Nanobody substitutions against methanogen homoaconitase small subunit

A helix-borne phenylalanine marks this site on the small subunit of methanogen homoaconitase, with aliphatic side chains beside it and arginines farther out. The binder is a nanobody. Nothing here was tested for binding; every structure and effect comes from computational prediction.

Target sequence: MDQIIRGRVWKFGDHIDTDVIIPGKYLRTTDMKVFAAHAMEGIDPDFSSNVRQGDIIVAGENFGCGSSREQAPLALKHAGISCVVARSFARIFFRNAINVGLPIIEADIECAQGDVCNIDLQQGKVRCGDKDYPGTKLPGFLLEILTDGGLVAHRKKLNTN

Starting nanobody: EVQLVESGGGLVQTGGSLRLSCTASGSSISEYLLGWYRQVPGTQYELVAGINHLDDTLYEDSVKGRFTISRDNAKNTLYLQMNSLKPEDTGMYYCAGFDFESFTESWGQGTQVTVSS

Numbering runs sequentially along each chain, not by an antibody scheme. Each mutant alters the working design, the best nanobody so far, and is compared with it.

1. What does F98→M do? In CDR3, F98 rests against target P139, F141 and L142. Prediction: affinity falls sharply. The mutant has no reliable placement, but flexible methionine probably fits this nonpolar patch less well than a flat ring.

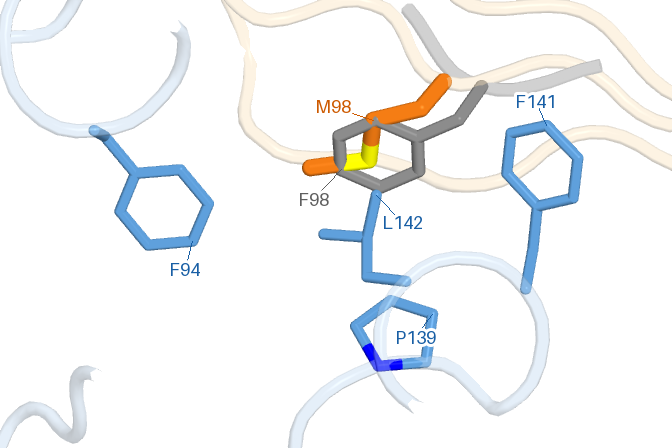
F98→M beside target P139, F141 and L142, with the old side chain gray, the new one orange and target residues blue. Only one of the repeated predictions is pictured each time, with dashes for its possible hydrogen bonds; the text follows the consensus of the predictions, so the two can differ.

2. How does L58→F + E101→S fare? L58 in CDR2 meets target D148, L151 and H154; E101 in CDR3 forms a salt bridge with target R91. Prediction: the effect is negative, and the binding geometry is uncertain. Added bulk, the missing charge or both could be responsible.

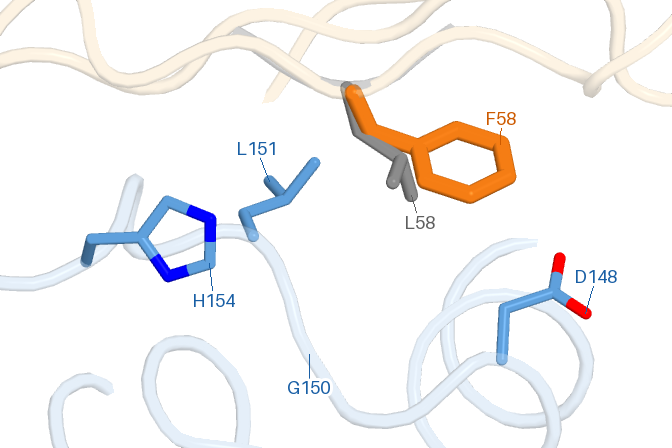
L58→F near target D148, L151 and H154.

3. What follows from N52→Y? This CDR2 asparagine hydrogen-bonds to target N99 and lies against target L151. Prediction: the mutant is much less likely to bind and has no clear orientation. Tyrosine may be too large for a spot suited to a short amide.

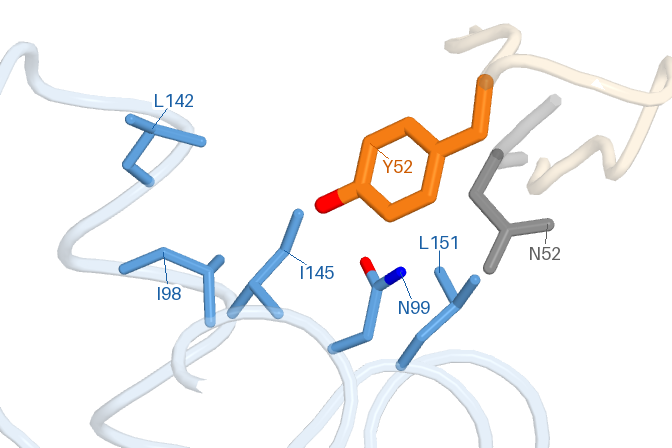
N52→Y among target I98, N99, I145 and L151.

4. And L33→K? L33 in CDR1 covers target F141 and I145. Prediction: the effect is strongly negative. With no dependable complex to inspect, the likely explanation is the cost of burying a charge against nonpolar side chains.

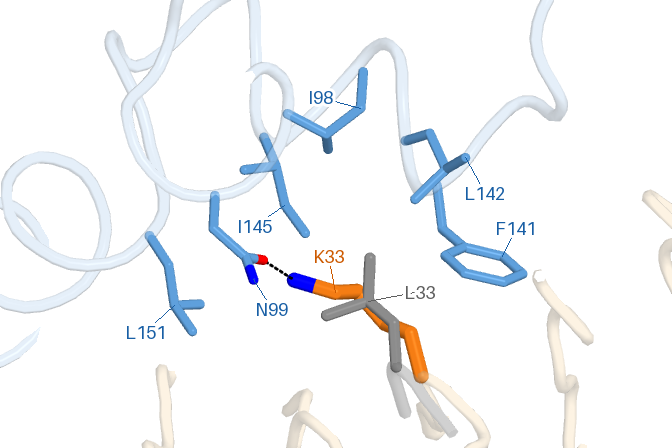
L33→K near target F141, L142 and I145.

5. What does G97→Q change? This CDR3 glycine only grazes target F141. Prediction: affinity falls, and the model cannot settle on an arrangement. So faint a contact explains little; the loop may need glycine's small size or backbone freedom.

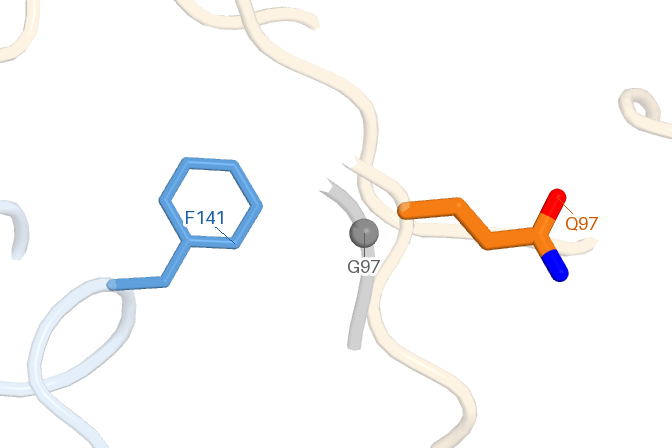
G97→Q beside target F141.

6. How does G50→W compare? G50 in CDR2 just brushes target L151. Prediction: binding is less likely. The placement is doubtful, and the large indole ring may overfill the space facing the target.

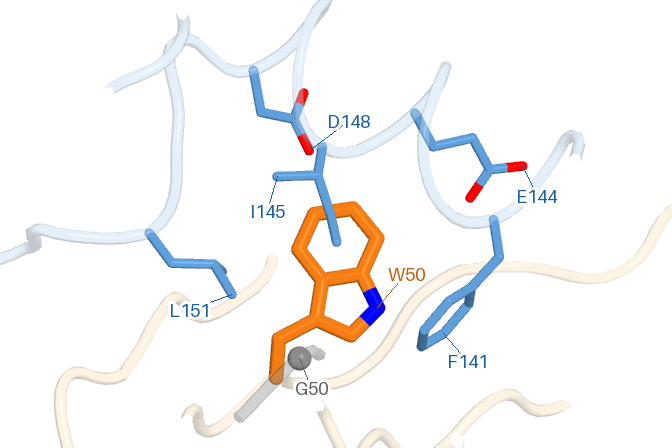
G50→W facing target F141, I145 and L151.

7. What comes of H53→L? H53 in CDR2 leans on target R95. Prediction: affinity falls steeply, with no trustworthy geometry. A flat, polar ring plausibly suits arginine better than branched leucine does.

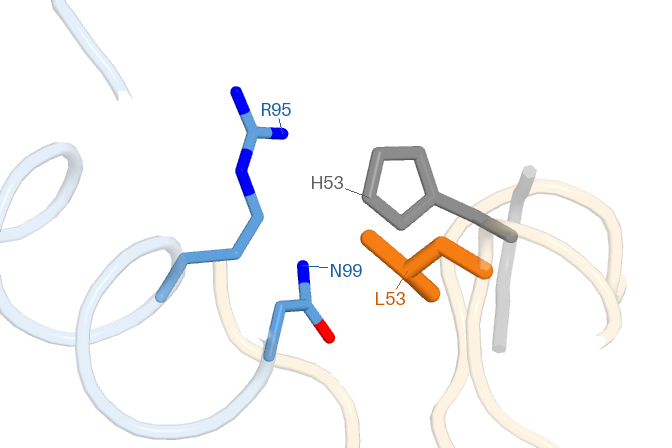
H53→L near target R95 and N99.

8. What about L34→I + F100→Y? L34 in CDR1 has marginal contact with target F141, while F100 in CDR3 sits against target F94 and R95. Prediction: the effect is negative. The complex is poorly defined, and this mutant alone cannot assign the loss to either substitution.

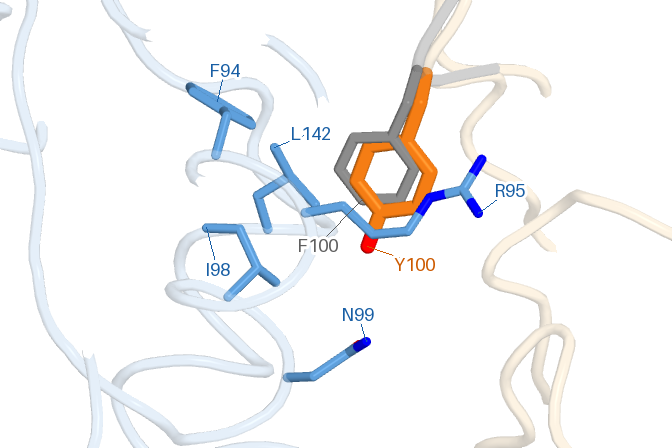
F100→Y among target F94, R95 and L142.

9. How does E31→D + L34→Y perform? E31 in CDR1 makes a salt bridge with target R95; L34 skims target F141. Prediction: the pair makes binding less likely, and its orientation is unclear. Aspartate may fall short of the arginine, or tyrosine may disturb the nanobody's own packing.

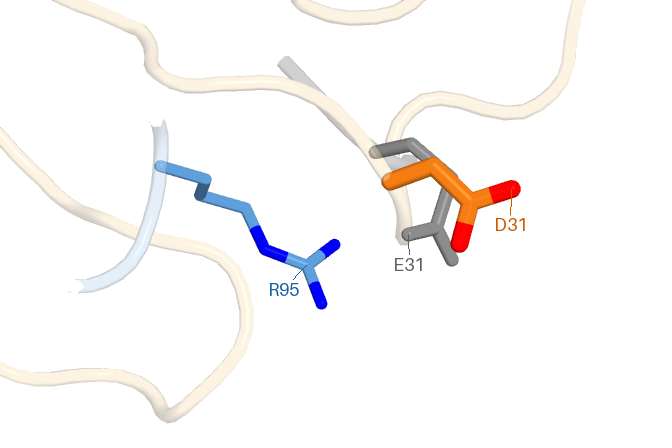
E31→D beside target R95.

10. What does F100→Y do alone? F100 contacts target F94 and R95. Prediction: affinity rises. Y100 keeps both partners and reaches target L142, although binder F98 loses contact with target F141 and binder E105 stops packing against target P139. The slightly longer aromatic side chain may fill this spot better, which points to L34→I as the liability in mutant 8. The working design now carries Y100.

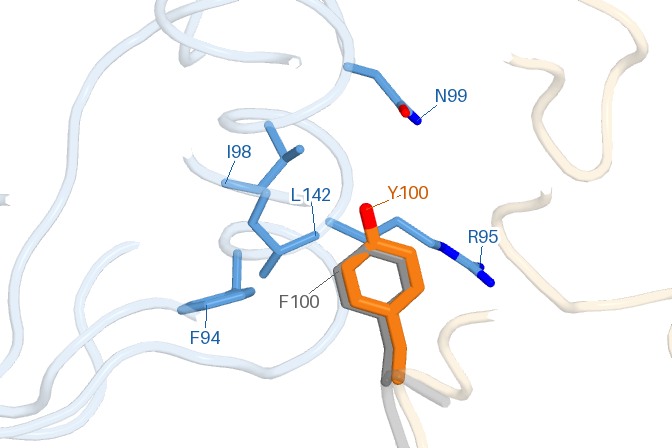
F100→Y with target F94, R95, N99 and L142.

11. What follows from D56→L + Y100→F? D56 in CDR2 lies against target L151 and R155, forming a salt bridge with the latter, close to the like-charged target E70. Y100 meets target F94, R95 and L142. Prediction: the effect is negative, with no secure placement. Reversing the previous gain probably contributes, and losing the salt bridge may too.

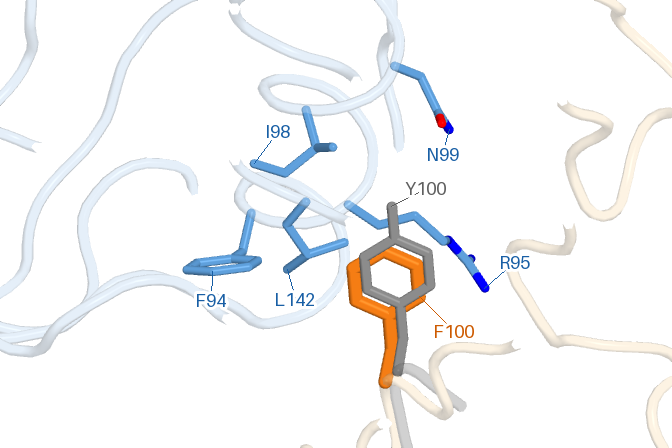
Y100→F near target F94, R95 and L142.

12. How does F98→I fare? F98 currently touches target P139 and L142. Prediction: binding is far less likely, and the geometry is unresolved. Like methionine, isoleucine is nonpolar, so the ring's shape seems to matter as well as its hydrophobicity.

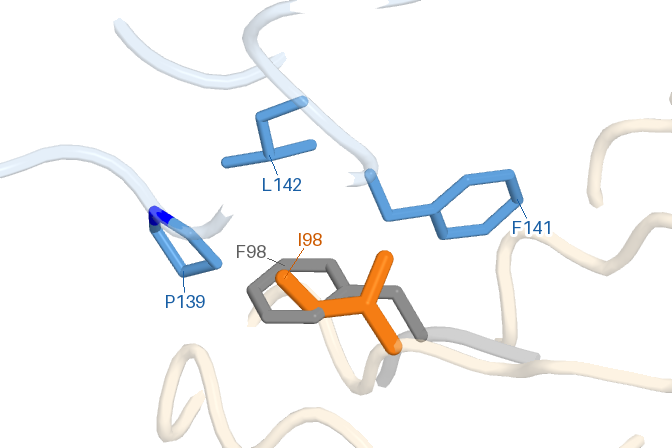
F98→I beside target P139, F141 and L142.

13. What does D56→V do? D56 sits by target L151, between an attraction to target R155 and a possible repulsion from target E70. Prediction: affinity falls heavily. No convincing complex emerges; the salt bridge probably outweighs any repulsion, though valine's branching could also strain the loop.

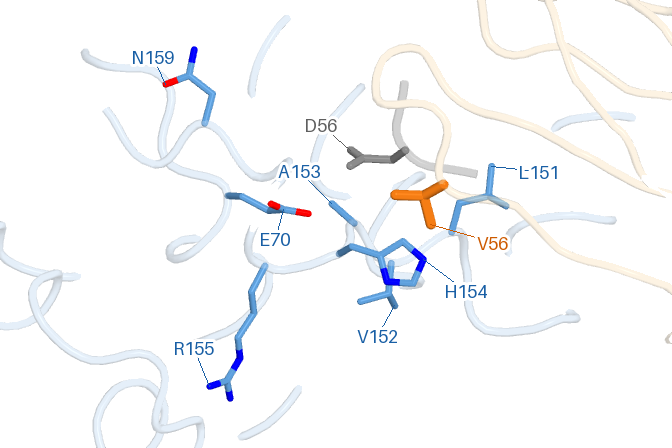
D56→V near target E70, L151 and R155.

14. And A96→I? At the base of CDR3, A96 scarcely reaches target F141. Prediction: the effect is strongly positive. I96 packs against that ring, probably filling space that alanine leaves empty. Binder E105 regains contact with target P139, while binder D56 packs less against target R155 but keeps the salt bridge. I96 joins the working design.

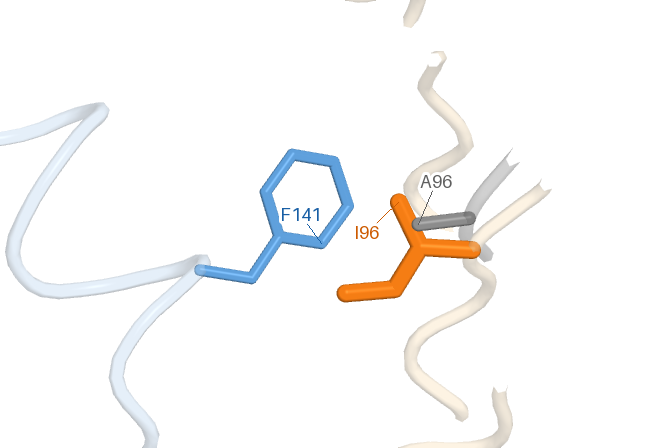
A96→I beside target F141.

15. What comes of Y100→K? Y100 here rests on target F94 and R95. Prediction: the mutant is much less likely to bind, and its placement is unreliable. Lysine removes the ring and brings positive charge toward an arginine, both plausible costs.

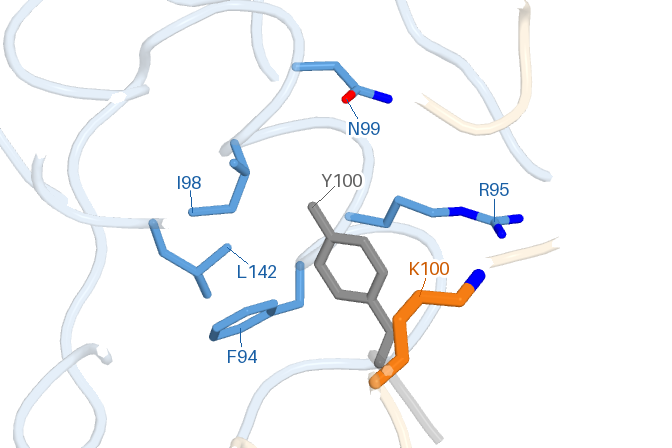
Y100→K, laid onto the earlier design's pose, near target F94 and R95.

16. How does D56→E + Y100→S compare? D56 contacts target L151 and pairs with target R155, near target E70; Y100 lies on target F94 and R95. Prediction: affinity falls sharply. E56 loses both the packing and the salt bridge yet stays near E70, and S100 only brushes target R91 and R95. Binder H53 gains a hydrogen bond to target R95, while binder L58 leaves target H154. Either substitution could account for the loss.

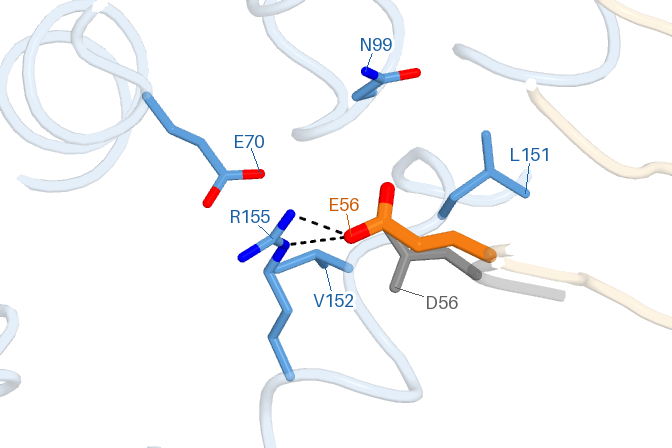
D56→E near target E70, L151 and R155.

17. What about G50→P + D55→R? G50 grazes target L151, and D55, also in CDR2, has no lasting target contact. Prediction: binding is more likely. P50 nestles against target F141 and I145, while R55 stays clear of the target. Binder L33, F98 and Y100 regain contact with target I145, F141 and L142, respectively; binder E105 loses its contact with target P139 and its hydrogen bond to the target F141 backbone. Compact proline may fill a space too small for tryptophan, but neither substitution is tested alone. Both enter the working design.

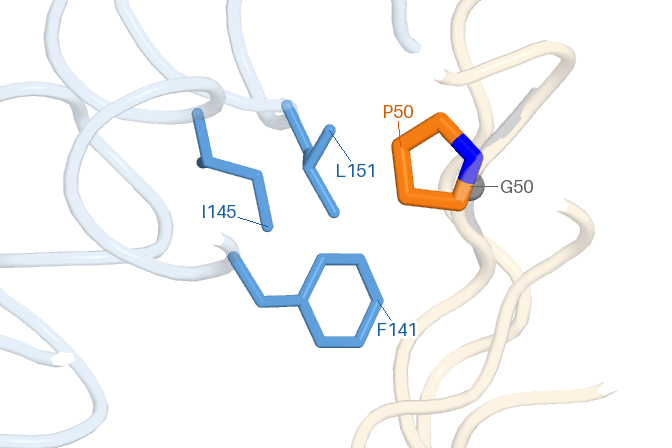
G50→P facing target F141, I145 and L151.

18. What does I96→V change? I96 presses against target F141. Prediction: affinity is essentially unchanged. V96 keeps that contact, although binder F98 loses its own with F141. Either branched side chain seems large enough, and the working design retains I96.

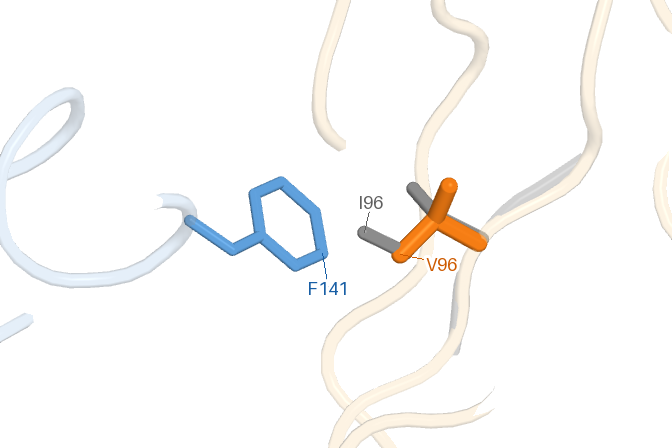
I96→V beside target F141.

The best design overall is mutant 17, which carries G50→P + D55→R + A96→I + F100→Y. It has a confidently modelled interface and is predicted to bind far better than the starting nanobody.

Final nanobody: EVQLVESGGGLVQTGGSLRLSCTASGSSISEYLLGWYRQVPGTQYELVAPINHLRDTLYEDSVKGRFTISRDNAKNTLYLQMNSLKPEDTGMYYCIGFDYESFTESWGQGTQVTVSS

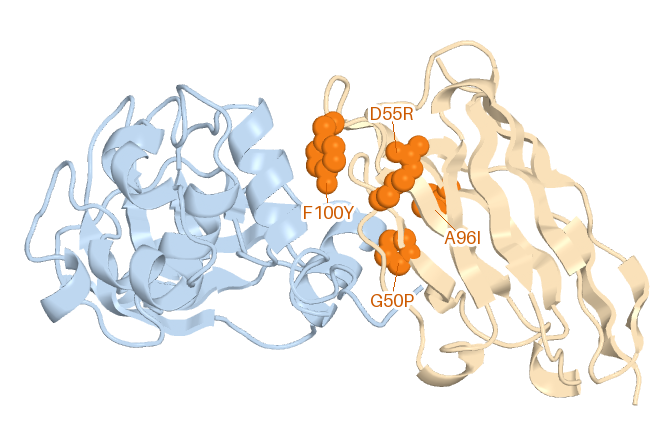
The whole final complex, with the target pale blue, the binder pale orange and side chains that differ from the start as orange spheres.

What does this target want from a binder? The predictions favor close nonpolar packing around target F141, supplied by binder L33, Y37, L47, P50, I96 and F98. Position 96 suits isoleucine or valine, and position 98 suits phenylalanine over the aliphatic alternatives tried. Position 100 favors an aromatic ring against target F94 and R95, with tyrosine ahead of phenylalanine. Proline at 50 is supported only together with R55.

Around this patch, the predictions favor keeping binder N52 for its hydrogen bond to target N99, H53 against target R95, and an acid at 56, best supported as aspartate, for target R155. Binder E31 and E101 pair with target R95 and R91, and binder L58 lies on target L151, but these were changed only in combination, so their individual worth is less certain.

In the binder, the predictions argue against lysine at 33 or 100, large rings at 50 or 52, leucine at 53, valine at 56 and glutamine at 97. They also suggest leaving L34 alone, despite its faint contact with the target.